# Side-chain substitutions in a minibinder for a MerR-type protein

The target is an HTH merR-type domain-containing protein from Bacteria candidate phyla.

Target sequence: MKLYYSISEVGSILGVEPHTIRYWEKEFKIRPKKRGRRRVYQQNNIDALLLVKELLYDQKYTISGAKRRFKEIKKTGETVIKNTLVFIRDEIAEVVDILEG

Starting binder sequence: SPLTPPQRAALAAFERNVDALLALRREAAAFLARYRSEGGPSPEETRRFAERTRRRHDEIMDALEEIPANSPGLLMQLAKILVRKFRASQ

Folding the sequences together gives this model.
């Protein structure tokens, strides 16, 4: 499994030109890391760009609509995961606290 | 759209750790029930269980935090899986 990708490699994966990737990064606030002067993409950046492609190309959202939907999906997913995991975490911690006494 | 191999790997890791966390939750609940009953676990057994449970709990939570999940699409899939498994575990 490759850890870092160049913009050319990401373009090949997505089937789009590098300038399109840069435009989407700006519009959707996708921030790849930098190694020196070059952008390096990790899997989470590629996954975000794949969702952008799906919204624009497959689901035919406008840029404006896709930006709103992208934020909504991310916020909803993060909130559900956080709240559910925190609930389970707190239940287990409470048991341990009772047992330790 | 089908998941990429790295997305599938992240999803699998998430599922494994959620399953482990929910199993730990069930184990802790079962132990607490014994602890509160007559003829329950010894103080030494209780101390060992609590220490092991705290250690495993921390390891699982650390592993969950390390899974790359900044992608909105992947985050939504992880959230759906978590909720489904949590509900099934009740």
């Amino acid at each position: 499994m490759k850890l870092y990708y160049s913009i050319s490699e990401v373009g090949s994966i997505l089937g789009v030109e590098p300038h399109t990737i840069r435009y989407w990064e700006k519009e959707f606030k996708i921030r790849p890391k930098k190694r020196g002067r070059r952008r390096v993409y990790q899997q989470n950046n590629i996954d975000a760009l794949l969702l952008v492609k799906e919204l624009l190309y497959d689901q035919k959202y406008t840029i404006s609509g896709a930006k709103r939907r992208f934020k909504e999906i991310k916020k909803t997913g993060e909130t559900v995961i956080k709240n559910t995991l925190v609930f389970i975490r707190d239940e287990i911690a409470e048991v341990v606290d009772i047992l330790e006494g | 759209s089908p998941l990429t191999p790295p997305q599938r790997a992240a999803l699998a890791a998430f599922e494994r750790n959620v399953d482990a966390l929910l199993a730990l939750r069930r184990e802790a609940a079962a132990f607490l029930a014994r602890y509160r009953s007559e003829g329950g676990p010894s103080p030494e057994e209780t101390r060992r269980f609590a220490e092991r449970t705290r250690r495993r709990h921390d390891e699982i939570m650390d592993a969950l935090e390390e899974i790359p999940a900044n992608s909105p699409g992947l985050l939504m899939q992880l959230a759906k899986i978590l909720v489904r498994k949590f509900r099934a575990s009740q």

All structures and outcomes here are computed rather than measured, so every effect on binding is a prediction.

## Round 1: Asn70Ala

Asn70Ala ranks about level with the starting design, which remains the running best. At the end of the binder's second helix, Asn70 rests against target Asn44, while the shorter alanine only grazes it. The amide appears to contribute little.

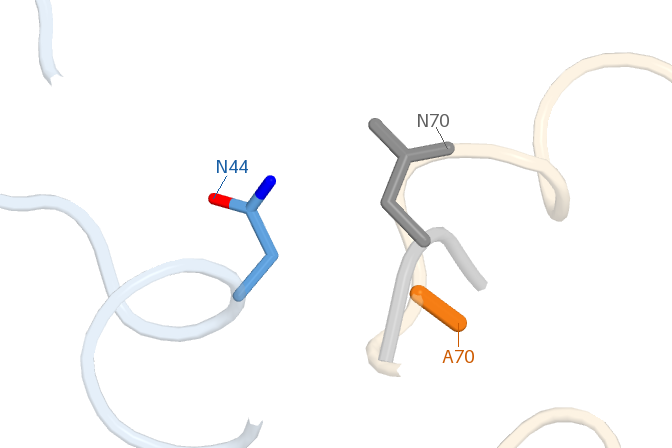
Asn70Ala beside target Asn44, with the old side chain in gray, the new one in orange and the target in blue. Throughout, dashed lines are the polar contacts of just the one model drawn; the text follows the consensus of the predictions, so the two can differ.

## Round 2: Leu21Gln/Leu75Met

With Leu21Gln/Leu75Met, the modelled interaction is essentially unchanged, and the pair is dropped. In the binder's first helix, Gln21 keeps leucine's contacts with target Ile88 and Ile92. In the third, Met75 reaches target Lys74 and Gly77 as well as the original partner, Glu78. The wider contact brings the pair no net advantage.

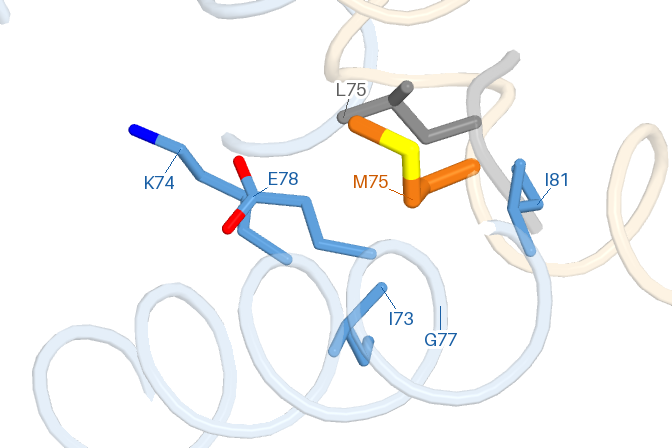
Leu75Met among target Ile73, Lys74, Gly77, Glu78 and Ile81.

## Round 3: Ala28Ser

Ala28Ser makes no appreciable difference to the ranking and is not kept. Both small side chains lie against target Val95 from the binder's first helix, so there seems to be room for a hydroxyl but no reward for it.

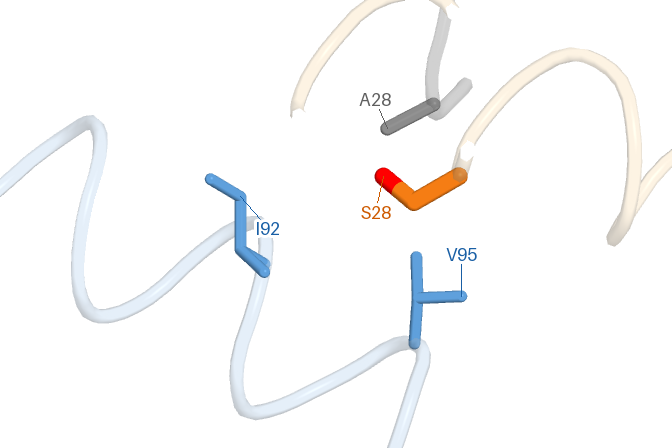
Ala28Ser near target Ile92 and Val95.

## Round 4: Arg25Asn/Ala28Phe

Arg25Asn/Ala28Phe ranks far worse and is discarded. In the running best, Arg25 of the first helix forms a salt bridge with target Glu91 and leans on Ile92, while binder Ala28 meets target Val95. The variant cannot be placed reliably on the target, so its contacts are unknown. Loss of the charge pair, crowding by the ring, or both could be responsible.

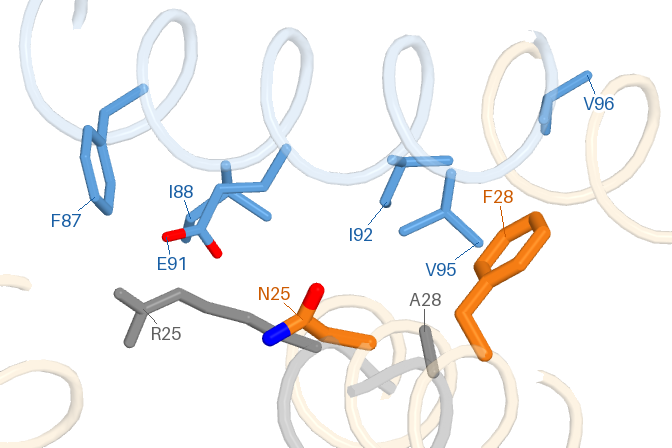
Arg25Asn/Ala28Phe with target Phe87, Ile88, Glu91, Ile92, Val95 and Val96.

## Round 5: Ala9Val/Ser71Ala

The ranking holds steady with Ala9Val/Ser71Ala, and neither substitution is retained. Position 9, in the binder's first helix, has no consistent target partner in either form. In the loop before the third helix, Ser71 contacts target Asp47, which alanine hardly reaches. That loss is apparently minor, or offset by contacts that shift elsewhere.

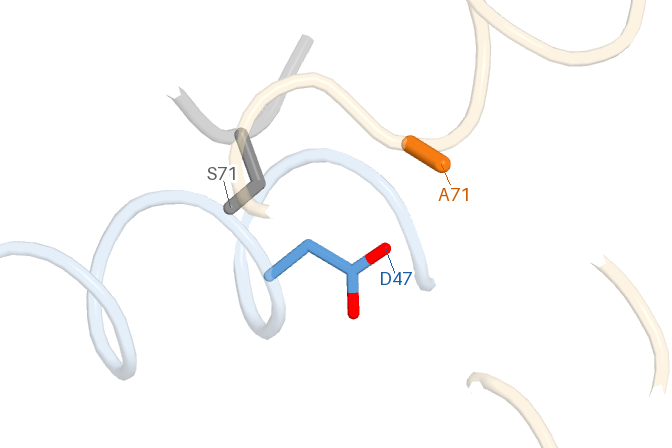
Ser71Ala beside target Asp47, with the old binder overlaid on the new pose.

## Round 6: Leu74Gly

Leu74Gly is predicted to bind about as tightly as the running best and is set aside. Leu74, in the binder's third helix, only brushes target Asp47, and glycine makes no lasting contact. Binder Gln7 also loses its hydrogen bond to Asp47, while binder His57 gains one to the backbone of target Arg89. The leucine seems peripheral to recognition.

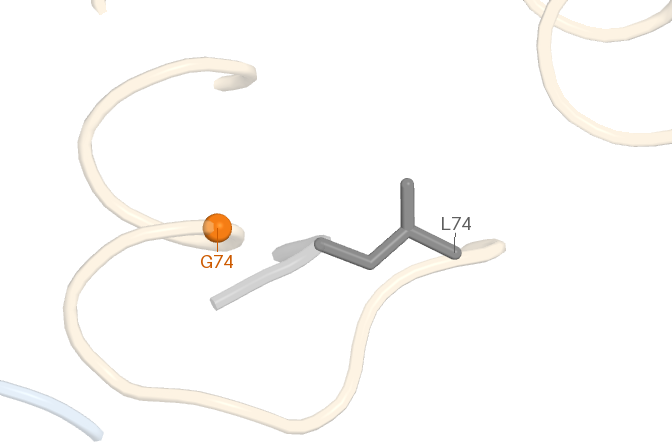
Leu74Gly with the old binder overlaid on the new pose and no target residue close enough to draw.

## Round 7: Asn70Tyr

Asn70Tyr leaves the ranking about where it was, so the starting design stays in place. The binder gives up asparagine's contact with target Asn44, and the ring finds no stable replacement. As with alanine, that contact looks dispensable in this background.

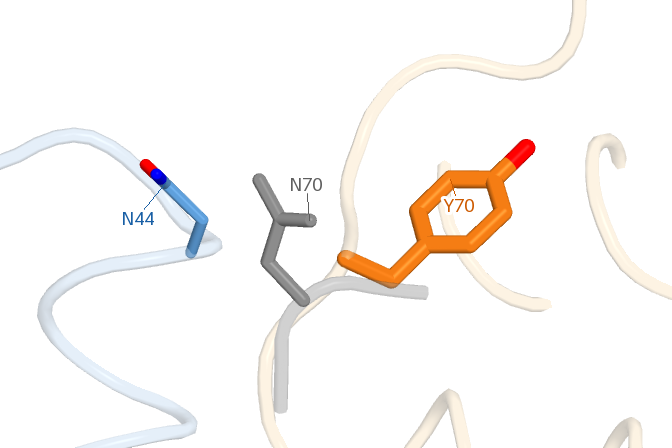
Asn70Tyr near target Asn44.

## Round 8: Leu32Arg

Leu32Arg ranks higher and becomes the running best. Leu32, in the binder's first helix, touches target Val95 and Ile98; arginine keeps only Val95 in this model. Farther away, binder Pro68 gains target Ile81 and binder Pro72 gains target Asn44 and Asp47, while binder Pro6 and Gln7 lose some packing.

Arginine's methylene groups can cover a hydrophobic edge while its charge stays in water, and that charge may suit the target's acidic final helix. No new salt bridge appears, however, and the local contacts do not explain the gain.

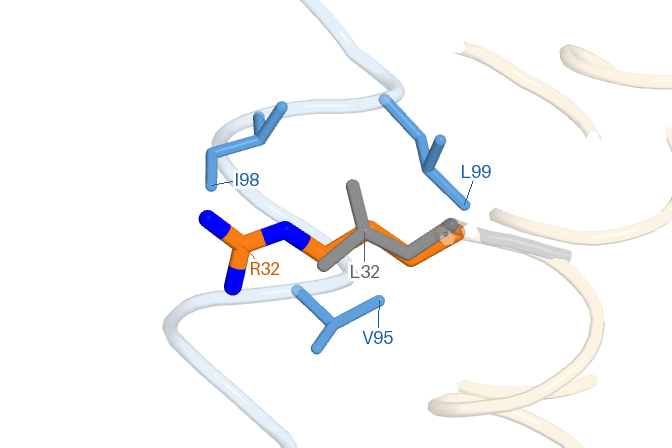
Leu32Arg beside target Val95, Ile98 and Leu99.

## Round 9: Arg54Gln/Pro72Ile

The modelled interaction gets much weaker with Arg54Gln/Pro72Ile, and the pair is rejected. Arg54, in the binder's second helix, lies across target Val96 and forms salt bridges with Asp97 and Glu100. Neutral glutamine loses both bridges and scarcely reaches Val96. At the start of the third helix, Ile72 keeps proline's contact with target Ala48 but trades Asn44 and Asp47 for Leu51, Phe70 and Lys74. The lost charge pairing is a plausible cause, though neither substitution is tested alone.

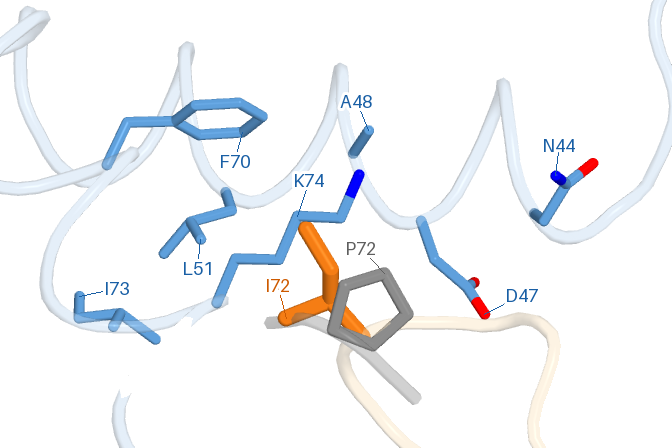
Pro72Ile among target Asn44, Asp47, Ala48, Leu51, Phe70, Ile73 and Lys74.

## Round 10: Phe31Ile/Asn70Pro

Phe31Ile/Asn70Pro is inferior by the score and is not kept. In the binder's first helix, Ile31 still meets target Leu99, as phenylalanine does. Pro70 loses asparagine's faint contacts with target Gln43, Asn44 and Asp47, and packing against target Arg89 and Ile92 thins elsewhere. A smaller side chain at 31 or a constrained backbone at 70 might alter how the binder sits; their effects cannot be separated.

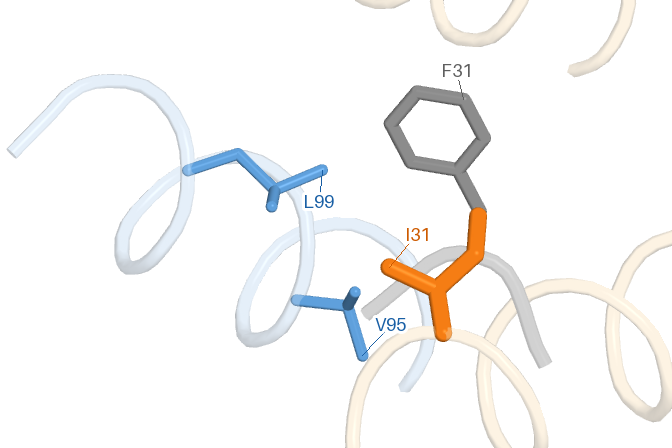
Phe31Ile near target Val95 and Leu99, with the old binder overlaid on the new pose.

## Round 11: Leu82Met

Leu82Met is predicted to bind far more weakly, so leucine stays. From the binder's third helix, both residues contact target Ile81, Thr84 and Leu85. Other contacts rearrange: binder Leu24 replaces Leu21 against target Ile92, and binder Met61 loses target Arg89. The unchanged partners at 82 do not account for so large a drop, although branched leucine may fit this surface better than flexible methionine.

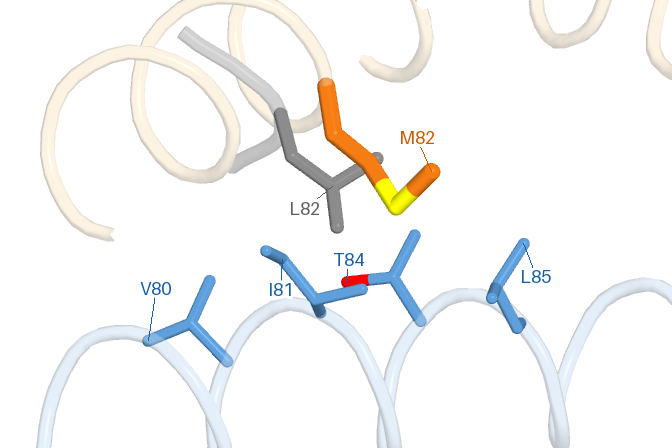
Leu82Met against target Val80, Ile81, Thr84 and Leu85.

## Round 12: Leu22Tyr

Leu22Tyr ranks far lower and is dropped. Leu22, in the binder's first helix, makes only glancing contact with target Ile88, and the variant yields no trustworthy arrangement of the complex. The larger ring may be hard to accommodate, but there are no reliable new contacts to confirm this.

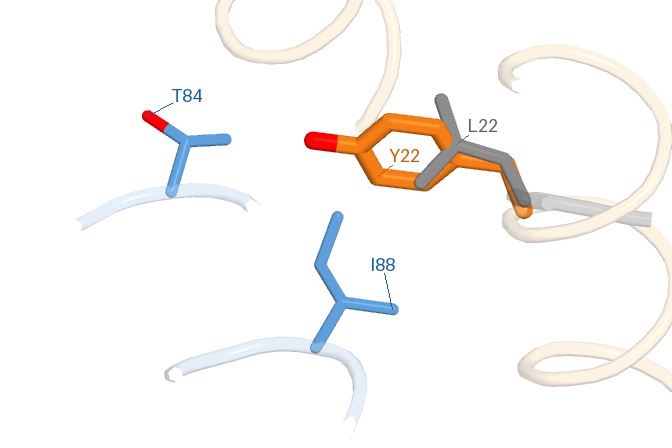
Leu22Tyr near target Thr84 and Ile88.

## Round 13: Asn70Tyr

Asn70Tyr, now in a binder carrying Arg32, ranks worse and is rejected. Tyrosine again finds no regular partner, whereas asparagine skims target Gln43, Asn44 and Asp47. Nearby, binder Pro68 loses target Ile81, and binder Pro72 shifts from target Asn44 and Asp47 to Leu51 and Phe70. This undoes the contacts that arrived with Arg32, which may be why a previously neutral substitution now carries a cost.

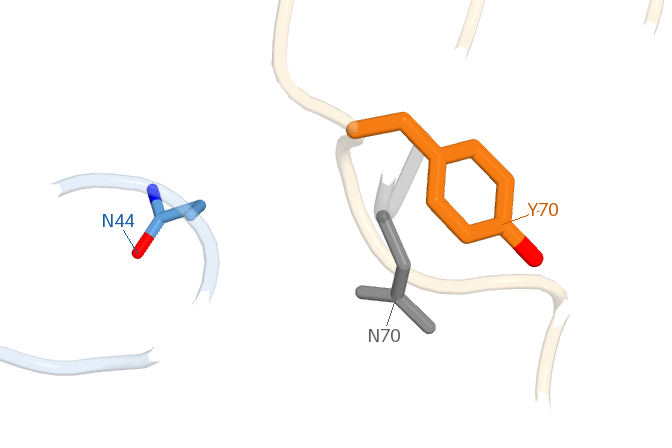
Asn70Tyr beside target Asn44.

## Round 14: Thr53Ile/Pro72Val

Thr53Ile/Pro72Val weakens the modelled interaction and is not carried forward. Position 53, in the binder's second helix, contacts target Val96 either way. Val72, however, loses proline's hold on target Asn44, Asp47 and Ala48, and contacts with target Arg89 and Ile92 also recede. Both variants that replace Pro72 fare worse, suggesting that its rigid ring helps seat the helix, but each includes a second substitution.

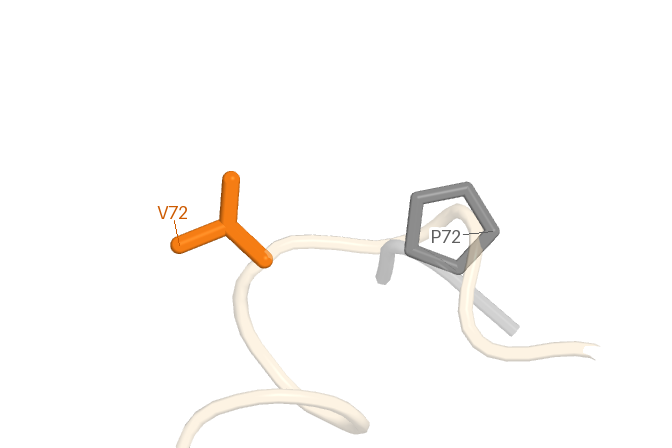
Pro72Val with the old binder overlaid on the new pose and no target residue near enough to show.

## Round 15: Ser71Phe

Ser71Phe is predicted to bind much more tightly and joins Arg32 in the running best. The loop serine has only marginal contact with target Asp47, whereas phenylalanine settles against both Gln43 and Asp47. A hydrogen bond also forms between the backbones of binder Asn70 and target Asn44. Polar side chains have carbon surfaces that a ring can cover, and phenylalanine probably spans a gap that serine and alanine are too small to fill.

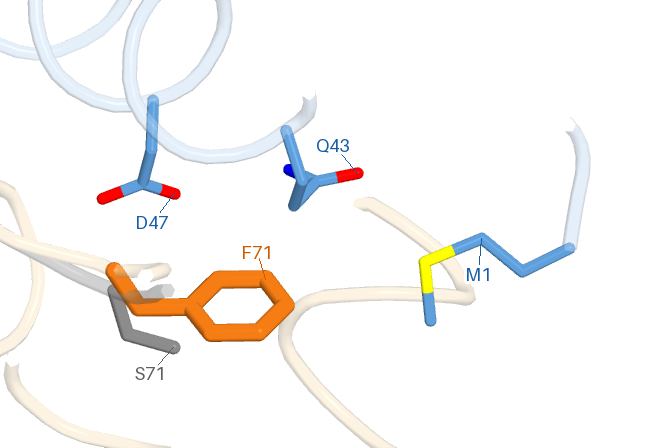
Ser71Phe with target Met1, Gln43 and Asp47.

## Round 16: Asn70Ala

Next to Phe71, Asn70Ala again ranks about the same, and Asn70 is retained. Alanine preserves the hydrogen bond to target Asn44, as expected for a bond that uses only main-chain atoms.

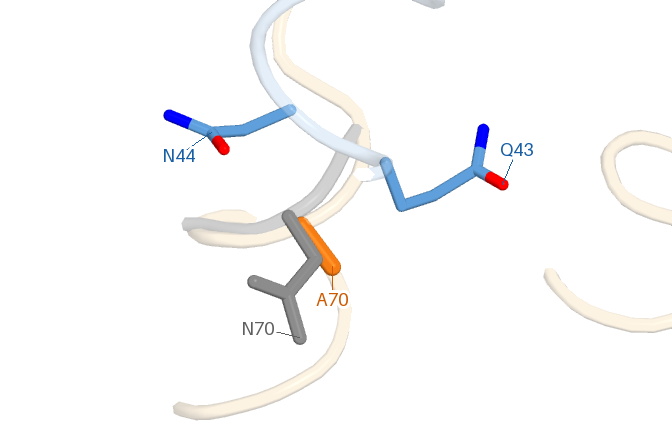
Asn70Ala near target Gln43 and Asn44.

## Round 17: Gly73Arg

Gly73Arg is on a par with the running best and is not adopted. Early in the binder's third helix, arginine keeps glycine's backbone hydrogen bond to target Asp47, lies along Leu50 and Leu51, and forms a salt bridge with Glu54. Meanwhile, target Asn44 loses its backbone bond to binder Asn70 and its contact with binder Pro72. These gains and losses may cancel.

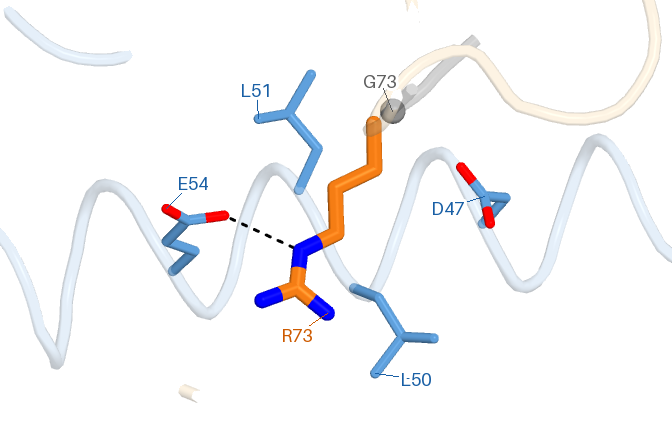
Gly73Arg with target Asp47, Leu50, Leu51 and Glu54.

## Round 18: Gln7Glu/Gly73Arg

Gln7Glu/Gly73Arg is superior by the score, and both substitutions enter the running best. Arg73 again reaches target Leu50, Leu51 and Glu54, with the same losses at Asn44. In the binder's first helix, Gln7 hydrogen-bonds to target Asp47; Glu7 instead rests against it, bringing two negative charges close together.

Since Gly73Arg alone is neutral, Glu7 makes the difference in this background, although its contact with a like charge does not explain why. Arg73 may soften the repulsion, and the glutamate may in turn help position the arginine. Glu7 is not tested without it.

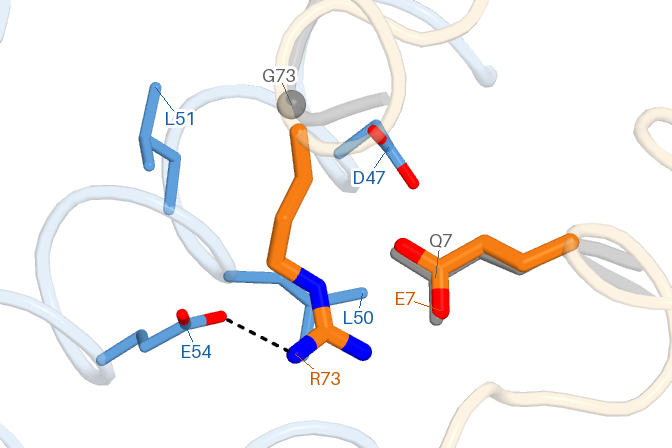
Gln7Glu/Gly73Arg with target Asp47, Leu50, Leu51 and Glu54.

## Round 19: Glu7Leu

With Glu7Leu the modelled interaction gets far weaker, and Glu7 stays. Leucine removes the like-charge pairing but makes little contact with target Asp47. Binder Arg73 gains packing against Asp47 yet loses its salt bridge to target Glu54, and binder Ser1 loses its hydrogen bonds to target Asp58. Arg73 forms that bridge with either glutamine or glutamate at position 7, which suggests that a polar residue here helps organize the neighboring interactions.

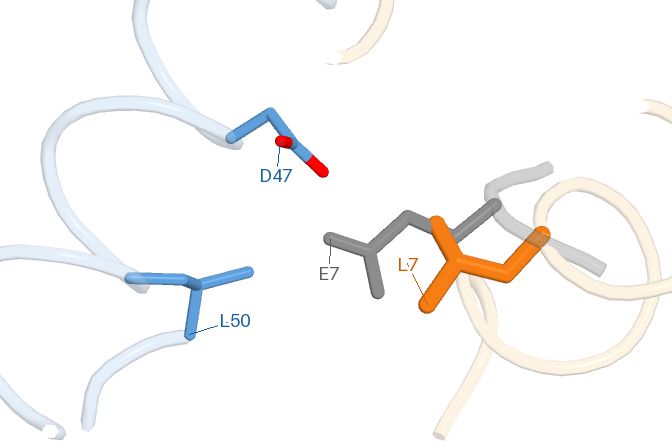
Glu7Leu near target Asp47 and Leu50.

## The final design and what the target favors

The best design overall carries Gln7Glu/Leu32Arg/Ser71Phe/Gly73Arg. It ranks far higher than the starting design, and its interface is predicted with confidence.

Final binder sequence: SPLTPPERAALAAFERNVDALLALRREAAAFRARYRSEGGPSPEETRRFAERTRRRHDEIMDALEEIPANFPRLLMQLAKILVRKFRASQ

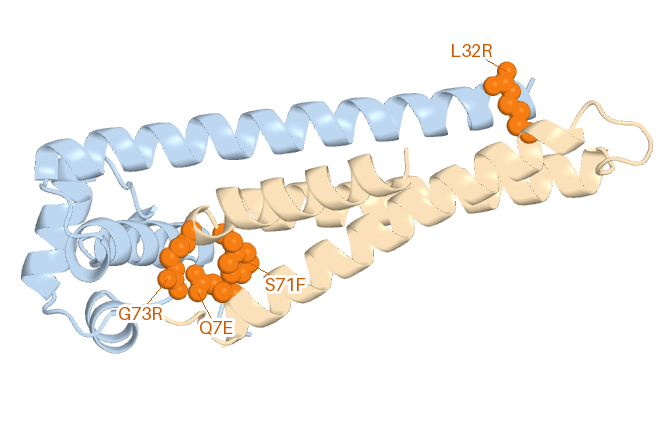
The whole final complex, with the target in pale blue, the binder in pale orange and the side chains that differ from the start as orange spheres.

The predictions favor a largely hydrophobic face along the target's final helix. Binder Ala79, Leu82 and Phe86 cover the stretch from target Val80 to Ile88, and binder Leu21, His57, Met61 and Leu64 cover Leu85 to Ile92. Farther along, binder Ala28 and Thr53 meet target Val95 and Val96, while binder Phe31, Tyr35 and Phe49 gather around target Leu99. Shape seems to matter, since leucine is strongly preferred to methionine at 82 and to tyrosine at 22.

Arginines border this face in the favored design. Binder Arg25 pairs with target Glu91, binder Arg54 pairs with target Asp97 and Glu100, and arginine outranks leucine at 32. Removing Arg25 or Arg54, placing a ring at 28, or replacing Phe31 or Pro72 all look risky, though the evidence comes from paired substitutions.

Around target Gln43 and Asp47, the predictions favor phenylalanine at binder position 71, the clearest single gain. They also favor Arg73 reaching toward target Glu54 when Glu7 accompanies it, and strongly disfavor leucine at 7 in that setting. Binder position 70 accepts asparagine or alanine, whereas tyrosine can carry a cost and proline appears only in a lower-ranking pair.